# A nanobody against a Streptomyces regulatory protein

The target, a regulatory protein from Streptomyces (possibly just one domain): MTEAPHPSGTPDVQGAQIRVFSPNAGLVDGVPVTAPPYGDIQDVVLSILQQRAQQMGGPALAAITDDRFGSTIHLLVHPDGSTEQLA

The starting nanobody: EVQLQASGGGLVQPGGSLRLSCAASGIDVSLYIMSWYRQAPGKQREVVATISDDGSISYQDSVEGRFTISRDMAKNTVYLQMNSLKPEDTAVYFCNAKNPENSWLTYWGQGTQVTVSS

Predicted starting complex, target first:
């Protein structure tokens, strides 16, 4: 017997797990990402999350741990790239 | 709710000029990092010009000397004056606002198309 299929068609409610080490390096769901010279890792990460939101047709949830500040914030990233912080 | 409304795009000949406007509500443009970005077909969105909350201004090398970012605090509006337009300036242009105290908090306007063609 194969494993029961997971329901499809619903957004991933766990969201992306983001960690930022520096202005130019971080992880998206454990996968390394870097900013180009003179770029900002936040723009790279937000662009990735925006693309996910566009593919989903709705906001992408992210938990962002920025090591420079030592805390985690929770964002919704909309298909237009705008963000809001969750309470 | 924050809303950014970009306008002023159009079709223009090489060497022409356009002025883009970004009317903001829900934020004070003098308190945010305001930028214009553009995205050409098949390319990543790139920053073109920024006016920071402290008034400092920066430009992408390819537009410096041709484009001017400014803001009008009475109208809560940011402008991009684009002179000496070239075909490579063809793109959708977007207005962006970032919270200077938490740059993960960012807002985008709808894009406005600029087409430079003879």
């Amino acid at each position: 017997m194969t494993e029961a299929p997971h329901p499809s068609g619903t957004p991933d409610v766990q969201g992306a797990q983001i960690r930022v080490f520096s202005p130019n390096a971080g992880l998206v769901d454990g996968v390394p990402v870097t900013a180009p010279p003179y770029g900002d890792i936040q723009d790279v990460v937000l662009s990735i999350l925006q693309q996910r939101a566009q593919q989903m047709g709705g906001p992408a949830l992210a938990a962002i741990t920025d090591d420079r500040f030592g805390s985690t914030i929770h964002l919704l990233v909309h298909p237009d790239g705008s963000t809001e912080q969750l309470a | 709710e924050v809303q950014l409304q970009a306008s002023g795009g159009g079709l223009v000949q090489p060497g022409g000029s356009l002025r883009l406007s970004c009317a903001a509500s829900g934020i004070d443009v003098s308190l945010y990092i305001m930028s214009w970005y553009r995205q050409a077909p098949g390319k990543q969105r790139e920053v073109v010009a920024t006016i920071s909350d402290d008034g400092s201004i920066s430009y992408q090398d390819s537009v410096e000397g041709r484009f001017t970012i400014s803001r009008d605090m009475a109208k809560n509006t940011v402008y991009l004056q684009m002179n000496s337009l070239k075909p490579e300036d063809t793109a959708v242009y977007f207005c962006n606002a970032k919270n200077p105290e938490n740059s993960w908090l960012t807002y985008w306007g709808q894009g406005t198309q600029v087409t430079v063609s003879s």

The site spans a helix and neighbouring strands of the target. Trp104, in the binder's CDR3 loop, sits among the target's Val20, Val45, Leu46, Ile64, Ile73 and Leu75, while the binder's Thr106 pairs with the backbone of target Thr83. Numbering is sequential along each chain, not an antibody scheme.

All structures and outcomes here are computed predictions, not laboratory measurements. Each trial mutates the working design, the best binder so far, and mutations carry forward only where stated.

## The pocket and the neighbouring strand

What does W104Y do in the pocket? Predicted affinity is about the same, so Trp104 stays. Tyrosine retains the hydrogen bond to target Asp66 and much of the packing, though the smaller ring no longer reaches Val20 or Val45.

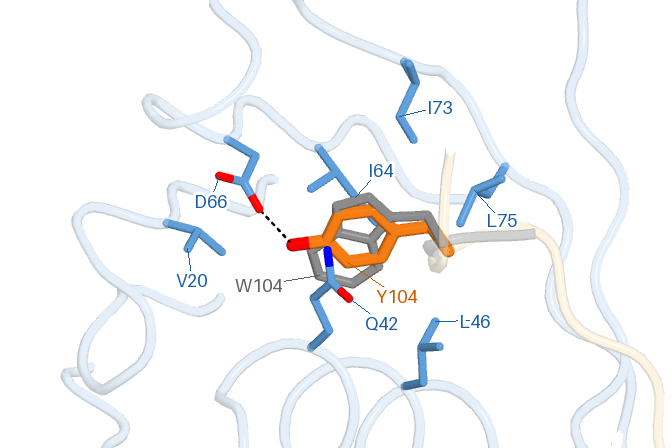
W104Y beside target Leu46, Ile64 and Asp66, with the old side chain gray, the new one orange and target residues blue. Throughout, dashed lines are the polar contacts of just the one model drawn; only those that persist from model to model count as bonds in the text.

How does K98P+L105Y+T106A fare in CDR3? Computed binding falls sharply, and no reliable pose emerges. Proline cannot replace Lys98's salt bridge to target Asp43, but the residues lying against the target's Thr83 to Gln85 change too, so the cause is unresolved.

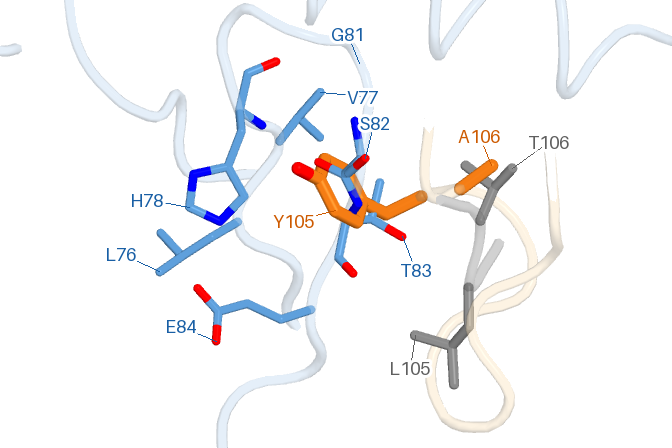
L105Y and T106A laid onto the earlier pose, near target Ser82, Thr83 and Glu84.

What comes of V29S+T106G? The variant is predicted to bind better and becomes the working design. Glycine gives up threonine's packing on target Thr83 but keeps the backbone hydrogen bonds, and framework Tyr37 now rests against target Asp43. Position 29, in CDR1, makes no lasting contact either way, and neither mutation can be credited alone.

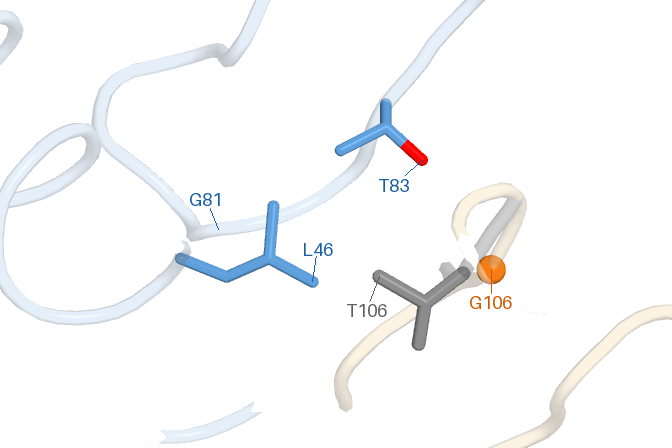
T106G near target Leu46, Gly81 and Thr83.

What happens with L105S? Predicted affinity is much lower. Serine trades leucine's packing on target Glu84 and Gln85 for a hydrogen bond to Gln85, and the backbone pairing between binder Gly106 and target Thr83 is lost. Leucine's bulk may help seat this stretch against the strand.

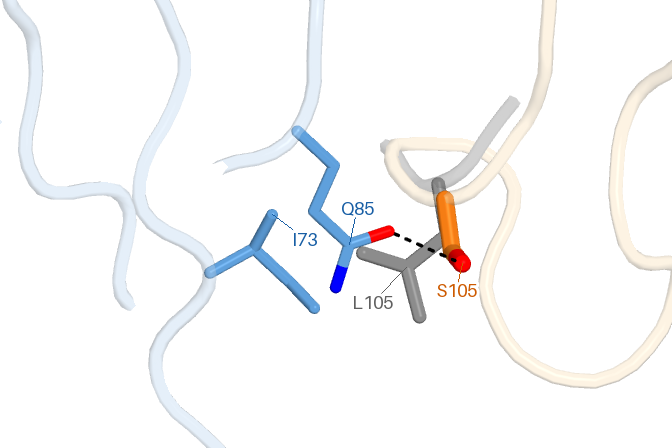
L105S near target Ile73 and Gln85, with the old binder laid onto the new pose.

What about S103R+W104L? The pair is expected to reduce affinity greatly, with no dependable placement of the binder. Ser103 had hydrogen-bonded to target Gln42. Arginine may crowd that spot, while leucine is smaller than tryptophan and cannot hydrogen-bond to target Asp66.

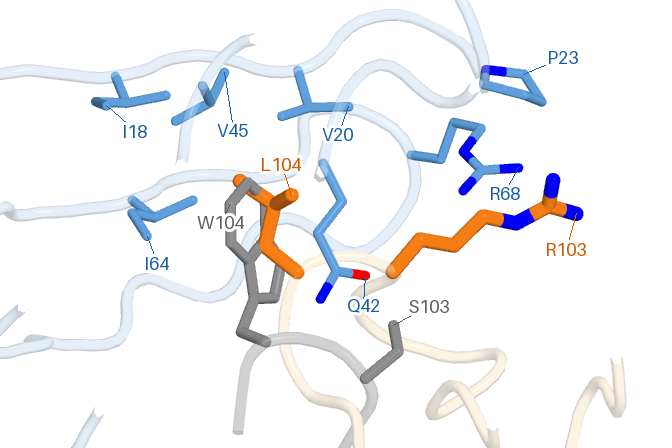
S103R and W104L near target Val20, Gln42, Ile64 and Arg68.

How does L105S+Y107L behave? Computed binding drops steeply, and the pose becomes uncertain. Tyr107 had only grazed target Ser82, whereas Leu105 lay against the strand. Since L105S was costly alone, this trial says little about position 107.

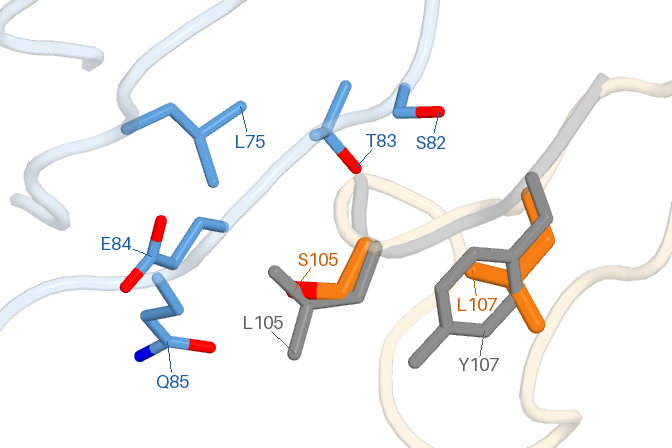
L105S and Y107L along the target strand from Ser82 to Gln85.

What follows from K98G+N102R+S103R? This variant is predicted to bind far worse, again without a credible pose. Glycine removes the charge facing target Asp43, and long arginines replace Ser103 and Asn102, which had brushed target Ile73 and Gln85. Lost charge pairing and crowding are both plausible causes.

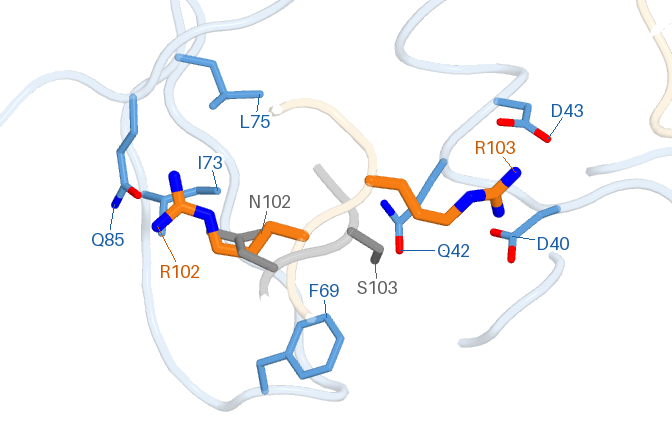
N102R and S103R laid onto the earlier pose, near target Gln42, Phe69 and Ile73.

## The acidic patch and the CDR3 loop

What is the effect of L31D+K98R+S103P? Computed binding goes up, and all three mutations enter the working design. Arginine's broad charged tip bridges target Asp40 as well as Asp43. Proline exchanges serine's hydrogen bonds for packing on target Gln42 and Phe69, and framework Val47 gains backbone pairing and packing with target Tyr38. Position 31, in CDR1, has no stable contact before or after.

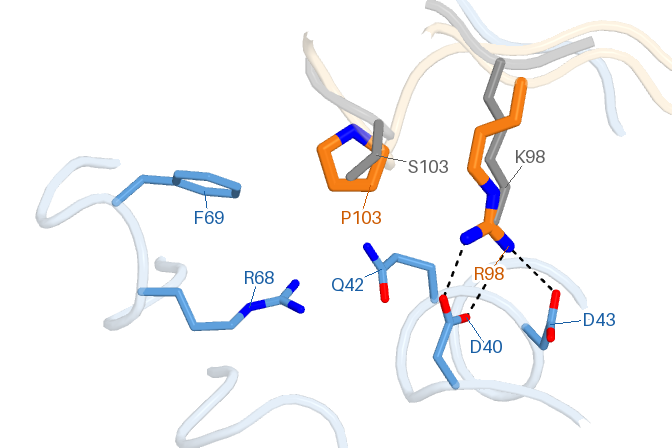
K98R and S103P near target Asp40, Gln42, Asp43 and Phe69.

Where does G106S lead? It is expected to enhance affinity, and Ser106 joins the working design. The backbone hydrogen bonds to target Thr83 are unchanged, so contacts don't explain the gain. Serine, being less flexible than glycine, may steady the strand pairing.

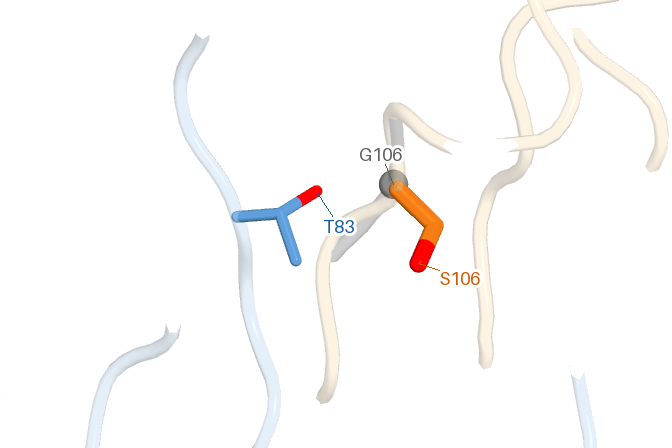
G106S beside target Thr83.

What does N99D do within CDR3? Predicted affinity falls a long way, although neither residue holds a contact with the target. The framework loses its hold on target Tyr38's backbone, Asp43 and Gln50. The new negative charge might reshape the loop or be repelled by this acidic target.

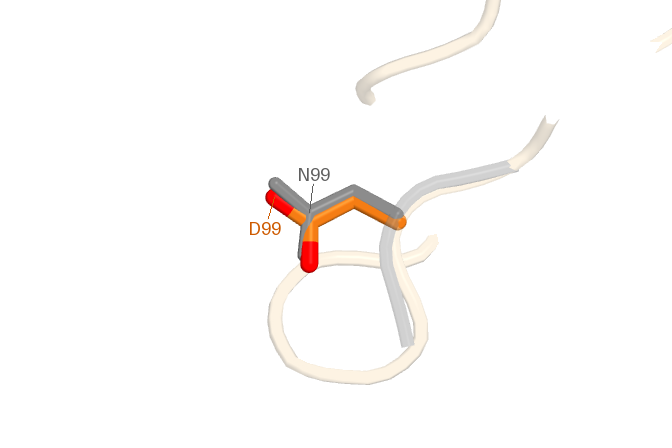
N99D, with no target residue close enough to be drawn.

How does I57T+P100S+S106G compare? Computed binding goes down, with no contact change to explain it. Positions 57 (CDR2) and 100 (CDR3) make no persistent target contact, and glycine still pairs with target Thr83. The result fits the earlier preference for Ser106, though the other mutations may contribute.

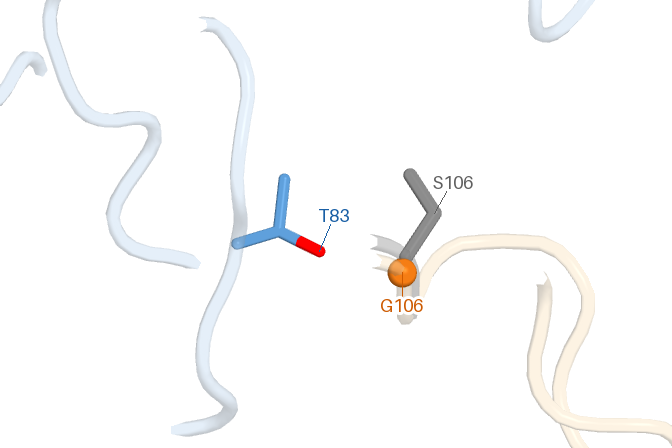
S106G beside target Thr83.

What happens with P103S? The design is predicted to bind much worse. Serine hydrogen-bonds to target Gln42 but gives up the packing on Gln42 and Phe69, and framework Val47 and Gln60 lose target Tyr38. This isolates proline's value, which probably lies in both packing and loop rigidity.

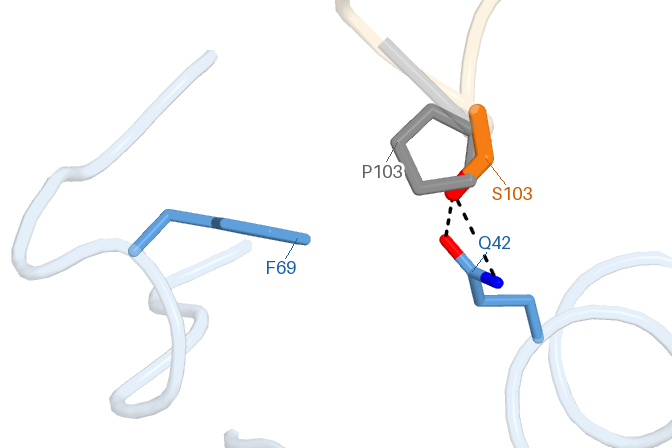
P103S beside target Gln42 and Phe69.

## The strand edge and its flanks

What does L105V change? Computed binding is sharply lower. Valine only skims target Leu75, Thr83 and Gln85, and the Val47 backbone bond to target Tyr38 disappears. It is hydrophobic like leucine, but apparently too short to cover the same surface.

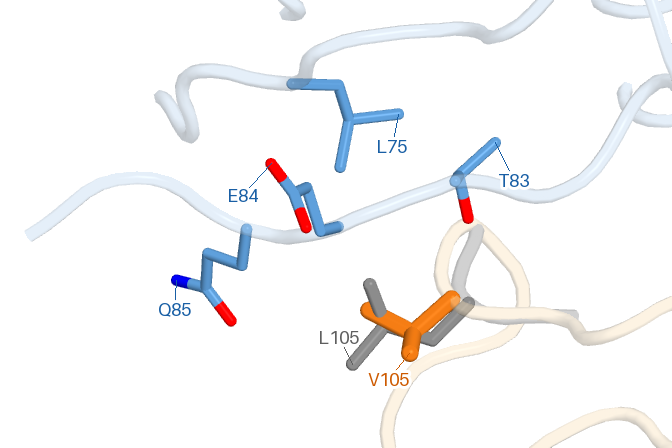
L105V near target Leu75, Thr83, Glu84 and Gln85.

And L105Q? It is expected to reduce affinity substantially, leaving no trustworthy pose. Glutamine has the reach that valine lacks, but its polar amide is probably a poor substitute for leucine against target Glu84 and Gln85.

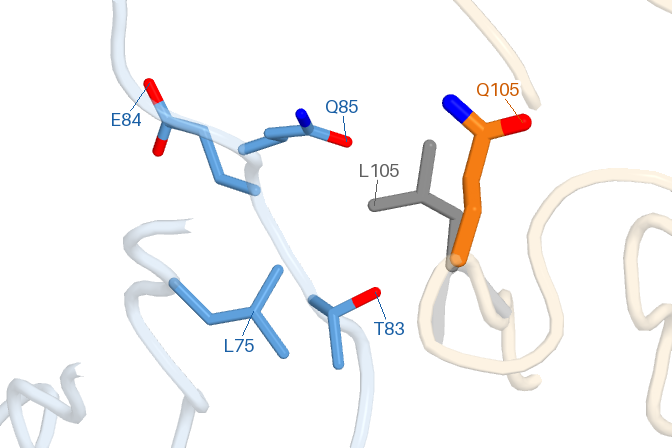
L105Q near target Leu75, Glu84 and Gln85.

What results from R98K+N102D+S106G? Predicted affinity is far lower. Lysine keeps target Asp43 but loses Asp40, and the Val47 backbone bond to target Tyr38 goes too. Asp102 and Gly106 preserve their predecessors' contacts, though added negative charge and flexibility could share the blame.

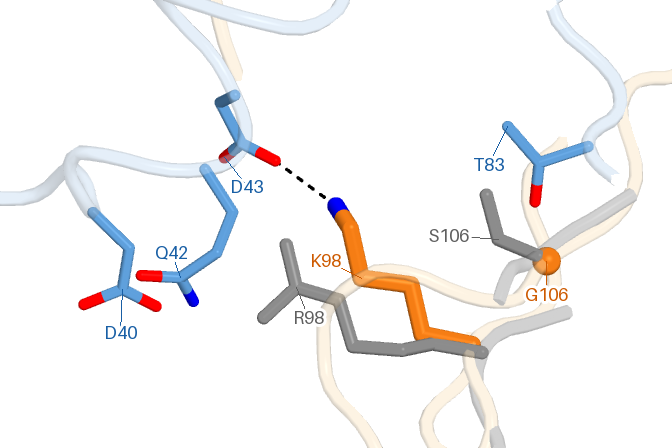
R98K and S106G with target Asp40, Asp43 and Thr83.

How does W104Y+L105Y play out? Computed binding drops heavily. Tyr104 keeps its bond to target Asp66 but leaves Val20, Val45, Leu46 and Leu75, while Tyr105 shifts from Glu84 to Leu75 and hydrogen-bonds to Gln85. Binder Arg98 loses target Asp40, and Val47 loses Tyr38. W104Y alone was neutral in the starting design, which hints at Tyr105 or the combination.

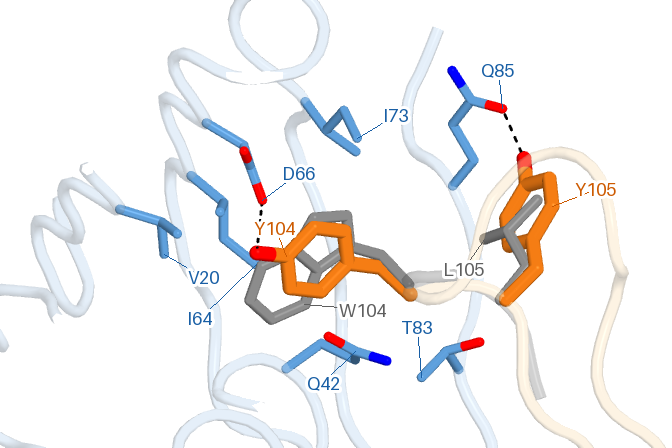
W104Y and L105Y near target Ile64, Asp66, Ile73 and Gln85.

What about P103N+L105M+S106V? The variant is predicted to bind far worse. Methionine preserves the packing on target Glu84 and Gln85, and valine the backbone pairing with Thr83, but asparagine loses Phe69. Framework Tyr37 and Arg45 also release target Asp43 and Gln50. Losing proline is a likely contributor, given the P103S result.

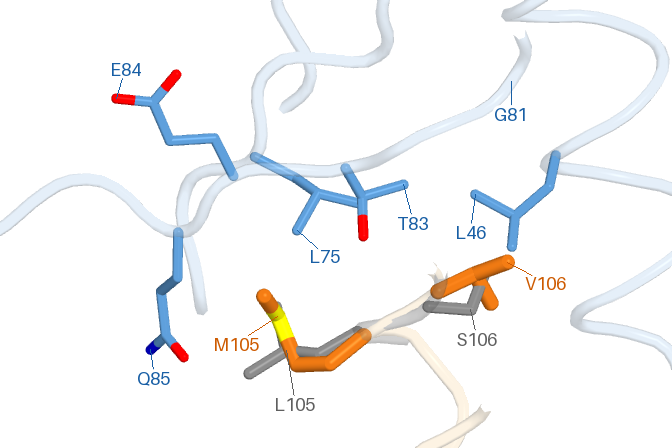
L105M and S106V near target Thr83, Glu84 and Gln85.

What does Y107L do alone? Computed binding goes down markedly. Both residues make only glancing contact with target Ser82, so local contacts offer no explanation. Farther away, binder Asp61 gains a hydrogen bond to target Tyr38 while Val47 loses its backbone bond there, suggesting that tyrosine helps set the binder's orientation.

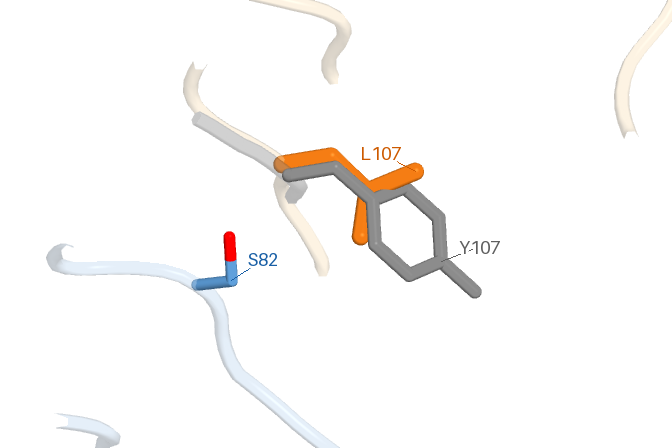
Y107L beside target Ser82.

How does S29V+R98K+S106T fare? Predicted affinity is much lower with these starting residues restored. Lysine again misses target Asp40, and the Val47 backbone bond to target Tyr38 is lost. Thr106 still pairs with target Thr83, and Val29 makes no lasting contact. The result fits a preference for Arg98 without isolating it.

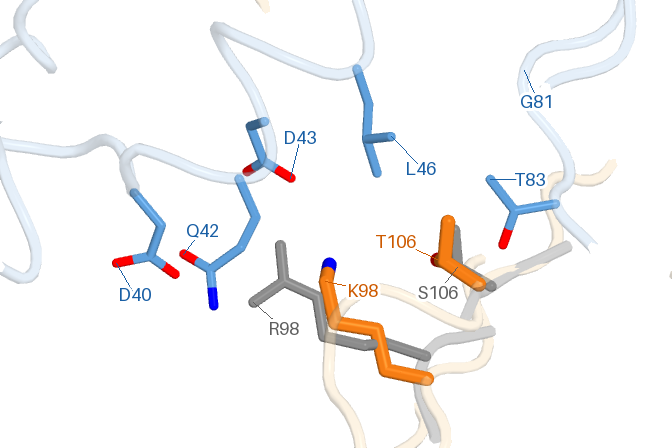
R98K and S106T with target Asp40, Asp43 and Thr83.

## The whole interface

The best design carries V29S+L31D+K98R+S103P+T106S and is predicted to bind far better than the start, with a confidently modelled interface: EVQLQASGGGLVQPGGSLRLSCAASGIDSSDYIMSWYRQAPGKQREVVATISDDGSISYQDSVEGRFTISRDMAKNTVYLQMNSLKPEDTAVYFCNARNPENPWLSYWGQGTQVTVSS

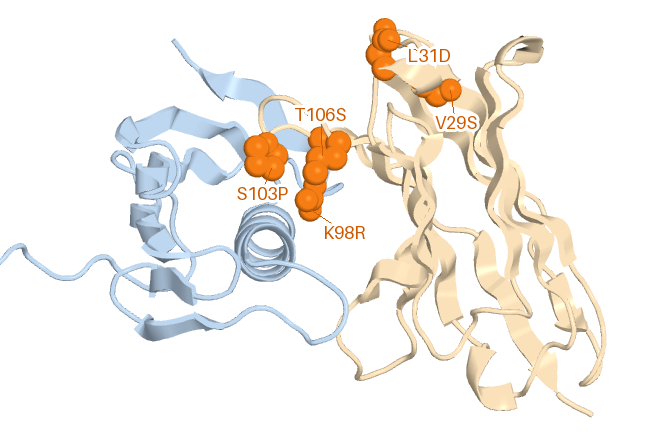
The final complex, with the target pale blue, the binder pale orange and side chains that differ from the start as orange spheres.

The predictions favor a large aromatic residue at binder position 104 that fills the hydrophobic pocket and hydrogen-bonds to target Asp66. Tryptophan does this, and tyrosine matched it in the starting design. On either side, they favor Pro103 against target Gln42 and Phe69, and Leu105 against Glu84 and Gln85. Position 106 binds target Thr83 through its backbone, with serine preferred over glycine. Arg98 reaches both Asp40 and Asp43, although its benefit was never tested alone.

The framework completes the modelled interface: Val47 and Gln60 meet target Tyr38, Tyr37 meets Asp43, Arg45 meets Gln50, and Trp108 lies along Asp80 to Ser82.

The predictions argue against short or polar side chains at 105, serine at 103, aspartate at 99 and leucine at 107. Those last two show that a residue can matter to computed binding while making little or no contact with the target.